Client: The site I'm studying has an exposed aspartate on a helix, with a glutamate about a turn away on either side. It belongs to a RidA family protein from Microbacterium, and my binder is a nanobody.

Target: MDIDIIAPDHESPEEGSFSPAMRAGGWVFTSGQVGERTNGTVPESFPDEVELALDNLESVLAAAGSDLAHVMRIEVILADMSDFAAMNEVYRKRMSAPRPARYTHGSALAPGYRVEFVATAVVVD

Starting nanobody: DVQLQASGGGSVQAGGSLRLSCVASQNIDDFRIMGWYRQVPGSQRERVALITRLYIVYAGSVEGRFTISRDNAKNSIYLQMNNLKPEDSAVYYCRAKGDGDYWGQGTQVTVSS

Modelled complex:
């Protein structure tokens, strides 16, 4: 079984602490995706941070030959569970039915992040 | 409404080169995913090359021979195709995805042995 590693276009796999995604046997496994711009900043509003985290997830899935519609399992980590309804509103708009199996929990995230997504998807290309 | 205009196809001998161009009607910074796909009649469209803000990915059959690039000032992406093989013959489509998912009309590439 061949294992494909997804990495940024300017970085070799050996240089990072983790792969943004790995692909094998028709499956894609992503690292945690946060709502961070390429310059390292996070949107001021929480709904915009959720949108950006899903944009970043979509990009890494696309690089791995998948998309948001083919996510089978998604894990959502919230820095504060009181944000569940606000996260869910954006999530339902961005994720088409039928939506993936989902697990949501609260946990500390690196400073500045309020949401993180981890996905397992199937390859479509 | 977004329009993508693909061009640069043609006929070449095996071992030759072509450069495809795709011009978008709006700023390409608006798209999270852009790329080139190809289709042979009777087959599904397949990804050839994809470029995002952080990632460039190629199909294994073209890696080392094809290069995708972008020029934000011209709202364009390109596909440089070197060492072309008869198996590369197809209609090549550009794609741009942001809020919407847009495809160009396609440009024919024909490689003779």
């Amino acid at each position: 079984m061949d294992i494909d590693i997804i990495a940024p276009d300017h970085e070799s796999p050996e240089e990072g602490s983790f792969s943004p995604a790995m692909r094998a046997g028709g499956w894609v496994f992503t690292s945690g995706q946060v709502g961070e711009r390429t310059n390292g900043t996070v949107p001021e509003s929480f709904p915009d941070e959720v949108e950006l985290a899903l944009d970043n997830l979509e990009s890494v899935l696309a690089a791995a030959g998948s998309d948001l519609a083919h996510v089978m399992r998604i894990e959502v980590i919230l820095a504060d569970m009181s944000d569940f309804a606000a996260m869910n509103e954006v999530y339902r708009k961005r994720m088409s039915a039928p939506r993936p199996a989902r697990y949501t929990h609260g946990s500390a995230l690196a400073p500045g992040y309020r949401v993180e997504f981890v996905a397992t998807a199937v390859v479509v290309d | 409404d977004v329009q993508l205009q693909a061009s640069g196809g043609g006929s070449v001998q095996a071992g030759g080169s072509l450069r495809l161009s795709c011009v978008a009607s709006q700023n390409i910074d608006d798209f999270r995913i852009m790329g080139w796909y190809r289709q042979v009649p009777g087959s599904q469209r397949e990804r050839v090359a994809l470029i995002t803000r952080l990632y460039i990915v190629y199909a294994g059959s073209v890696e080392g021979r094809f290069t995708i690039s972008r020029d934000n000032a011209k709202n364009s992406i390109y596909l440089q195709m070197n060492n072309l093989k008869p198996e590369d013959s197809a209609v090549y489509y550009c794609r741009a995805k942001g809020d919407g998912d847009y495809w160009g009309q396609g440009t024919q590439v024909t490689v003779s042995s």

Consultant: The structures and outcomes here are model predictions, so experiments could tell a different story. Numbering runs sequentially along each chain, with no antibody scheme. Every swap is in the binder, and each trial is compared with the baseline, the best design so far.

Client: In CDR2, L54 makes a backbone hydrogen bond with target D9, and Y55 nestles among target I6, A7, P8, P20, S59, V60 and A63. How does predicted affinity change with L54R plus Y55R?

Consultant: It falls, and no reliable pose emerges. Burying a charge in that mostly nonpolar pocket is probably costly, though either swap could contribute.

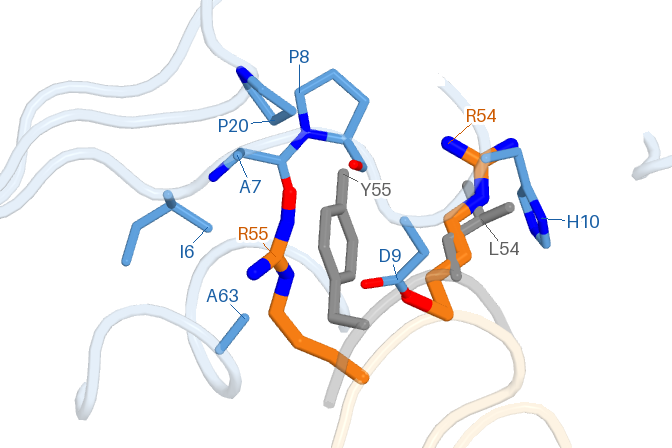
L54R and Y55R near target I6, P8, D9 and A63, with old side chains gray, new ones orange and target residues blue. In every panel, a dashed line is a polar contact in that particular model; a bond that most other predictions lack is treated as absent in the text.

Client: I33, in CDR1, rests against target E58 and A62. Would I33L be a step backward?

Consultant: Yes, predicted binding worsens, with no settled placement. Leucine is the same size but branches differently, so shape may matter here.

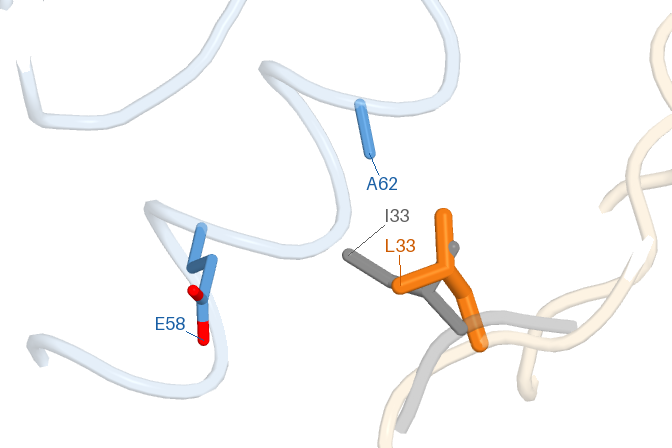
I33L beside target E58 and A62.

Client: L50 also touches target A62. Would I33V with L50M outcompete the baseline?

Consultant: No, it is predicted to lose, and its position is uncertain. Both swaps may disturb the fit around that alanine.

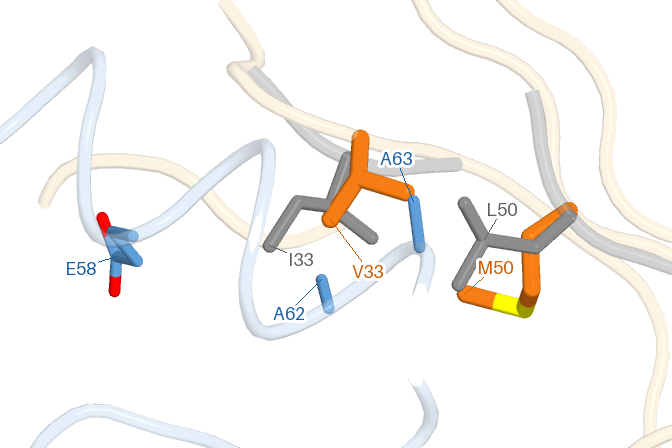
I33V and L50M near target E58, A62 and A63.

Client: R32 forms salt bridges with target D55 and E58 but lies near the target's positive R94. Is binding enhanced by R32H together with Y55F, in the pocket?

Consultant: Yes, greatly, in the prediction, and this becomes the baseline. The pose shifts: H32 contacts target L52 and hydrogen-bonds to target D55, while F55 keeps every pocket contact except S59. Binder I33 moves onto target D55, and binder R53 pairs with target E36. Less charge repulsion and one less hydroxyl to bury could both help, but I can't apportion the credit.

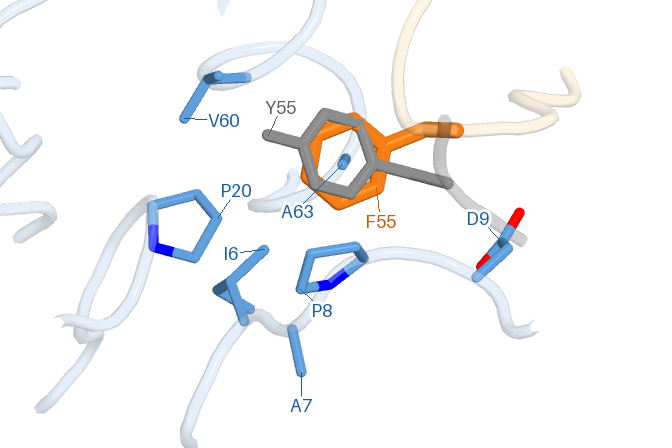
Y55F among target I6, P8, P20, V60 and A63.

Client: With I33 now against target D55, what does I33V alone do to predicted affinity?

Consultant: It drops sharply, leaving no dependable pose. Valine is just one carbon smaller, and that single contact hardly explains such a loss.

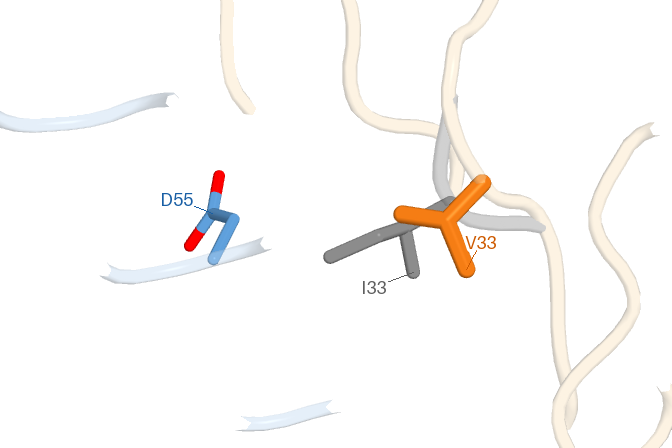
I33V beside target D55.

Client: Would I33P, at the same contact, be a step backward?

Consultant: Yes, predicted binding is much worse, again without a convincing pose. Proline restricts the backbone, and with leucine and valine also losing, I infer that the loop depends on isoleucine's particular shape.

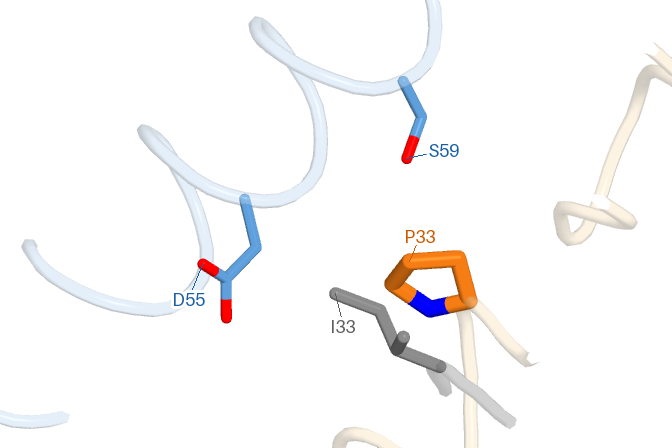
I33P near target D55 and S59.

Client: K97, in CDR3, forms salt bridges with target E51 and D55, close to target R94. Would K97Y outcompete the baseline?

Consultant: No, it is expected to lose badly, and can't be placed reliably. Tyrosine cannot pair with those acids as lysine does, which apparently outweighs any relief from the nearby arginine.

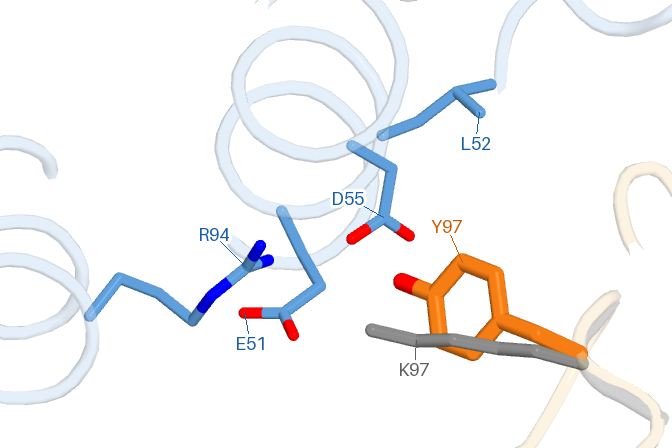
K97Y near target E51, L52, D55 and R94.

Client: F55 fills the pocket of target I6, A7, P8, P20, V60 and A63. Does F55N enhance binding?

Consultant: No, predicted binding is diminished. Asparagine retains only A63, the pose shifts, and binder H32 loses its hydrogen bond. A small polar side chain seems a poor filler for this pocket.

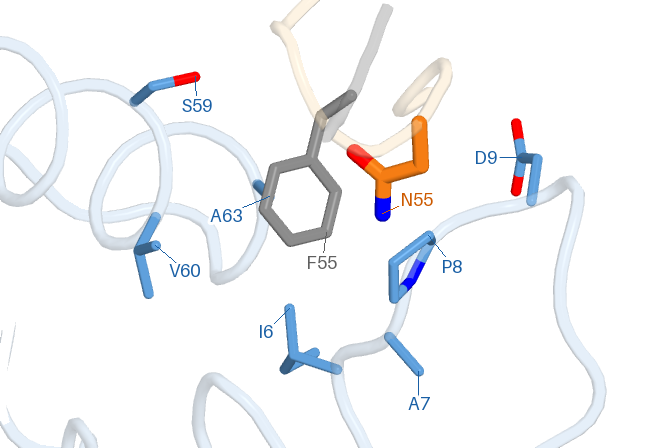
F55N among target I6, P8, V60 and A63.

Client: And how does predicted affinity respond to F55I in that pocket?

Consultant: It falls steeply, with no trustworthy pose. Being hydrophobic appears insufficient without the ring's breadth and reach.

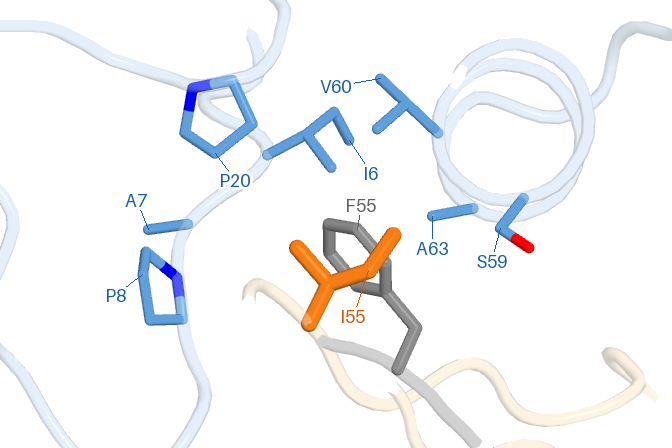
F55I among target I6, P8, P20, V60 and A63.

Client: T52 touches target S59, and I56's backbone hydrogen-bonds to target D9. Would T52I plus I56T set the binder back?

Consultant: Yes, predicted binding worsens. I52 still touches S59, and T56 even adds a hydrogen bond to D9, while binder R53 trades target T38 for N56. The contacts don't clearly explain the loss.

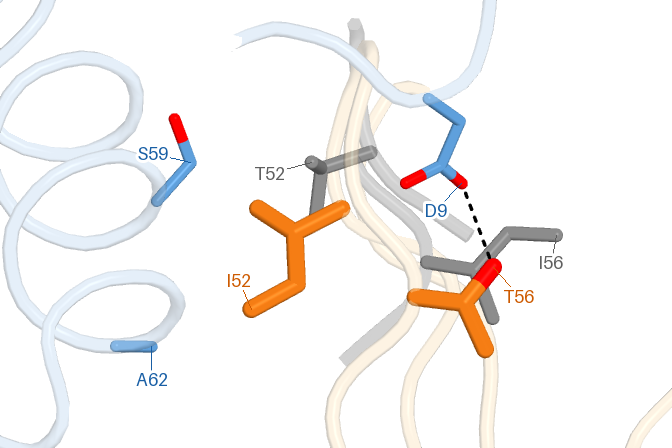
T52I and I56T near target D9, S59 and A62.

Client: V57 sits on target A62 and A63. Would V57M outcompete the baseline?

Consultant: No, it is predicted to lose by a wide margin, with no clear pose. That close approach to the helix may leave no room for a longer side chain.

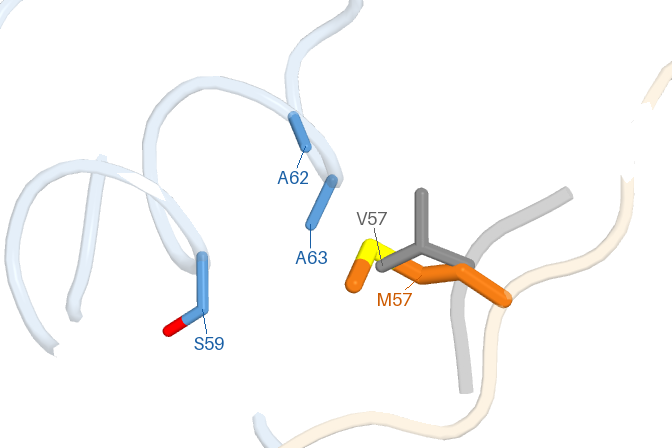
V57M beside target S59, A62 and A63.

Client: R53 has its salt bridge with target E36 and touches target T38. Is binding enhanced by R53Q?

Consultant: Yes, predicted binding is strongly enhanced, and this is the new baseline. Q53 keeps T38 and hydrogen-bonds to the target's N56 and E36 backbone. Binder T52 and R47 gain hydrogen bonds to target S59 and the S66 backbone, respectively, though binder L54 loses its bond to target D9. A shorter, neutral amide seems to match these polar groups better than arginine does.

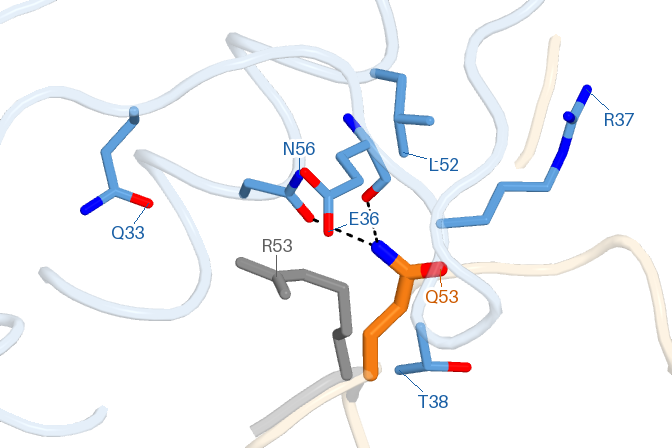
R53Q among target E36, R37, T38 and N56.

Client: F55 still has its pocket contacts. What happens to predicted affinity with F55M?

Consultant: It falls a long way. Methionine reaches only target I6 and A63, and binder T52 loses its hydrogen bond. A flexible chain apparently can't cover what the flat ring covers.

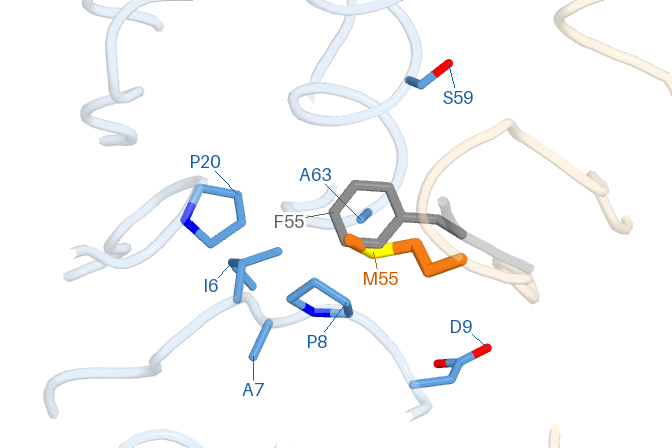
F55M among target I6, P8, P20 and A63.

Client: L54 now leans on target P8, and K97 still pairs with target E51 and D55. Would L54M with K97W be a step backward?

Consultant: Yes, a large one in the prediction, and the pose is unresolved. Losing lysine's charge would fit the tyrosine result, although L54M may share the blame.

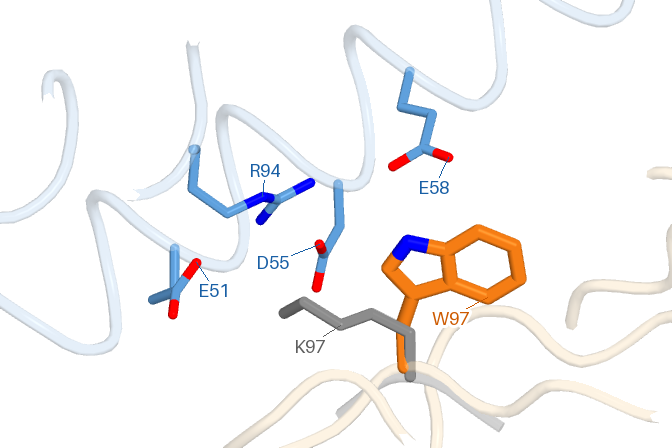
K97W near target E51, D55, E58 and R94.

Client: In CDR3, R95 forms a salt bridge with target E58, and G98 grazes target D55. Would R95T plus G98S outcompete the baseline?

Consultant: No, it is expected to fall far behind. T95 makes no lasting contact, S98 only brushes target R94, and binder H32 leaves target L52 and picks up E58. The missing salt bridge is a plausible cause, but neither swap is tested alone.

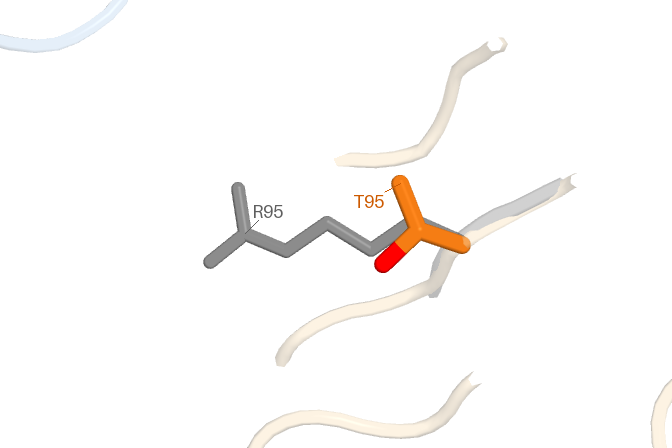
R95T, with no target residue close enough to be drawn.

Client: L50 only skims target A62, while Q53 engages target E36, T38 and N56. Does L50V with Q53M enhance binding?

Consultant: No, predicted binding is greatly diminished. V50 has no stable contact, and M53 merely rests on target R37. Methionine lacks the amide's hydrogen bonds, which probably matters, though L50V may also cost something.

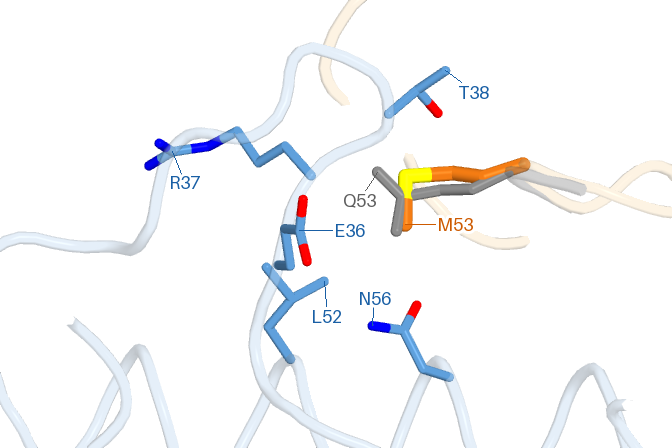
Q53M near target E36, R37, T38 and N56.

Client: Which design comes out best overall?

Consultant: The one carrying R32H, R53Q and Y55F. It is predicted to bind far better than the starting nanobody, with a confidently modelled interface.

Final nanobody: DVQLQASGGGSVQAGGSLRLSCVASQNIDDFHIMGWYRQVPGSQRERVALITQLFIVYAGSVEGRFTISRDNAKNSIYLQMNNLKPEDSAVYYCRAKGDGDYWGQGTQVTVSS

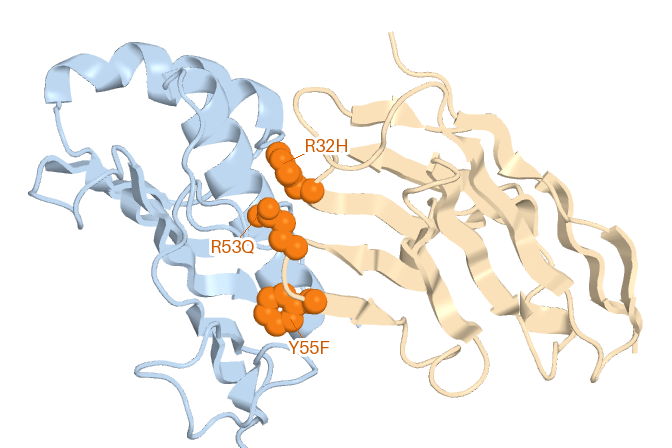
The final complex, with the target pale blue, the binder pale orange and side chains that differ from the start as orange spheres.

Client: So what does this target want from a binder?

Consultant: The predictions favor an aromatic ring at binder position 55, phenylalanine in the best design, filling the pocket of target I6, A7, P8, P20, V60 and A63. Beside it, compact binder V57 suits target A62 and A63. They also favor glutamine at binder position 53, hydrogen-bonding to the target's N56 and E36 backbone.

Along the acidic helix, they favor keeping binder K97 against target E51 and D55, and probably binder R95 against target E58. Binder position 33 prefers isoleucine, and histidine at 32 fits near target L52 and D55, though its separate benefit is unknown.

Avoid small, flexible or charged replacements for the ring, a longer chain at binder position 57, and aromatics in place of the lysine. Judge polar contacts by their fit, too: here a design gives up a salt bridge and gains predicted affinity, while another adds a hydrogen bond and loses.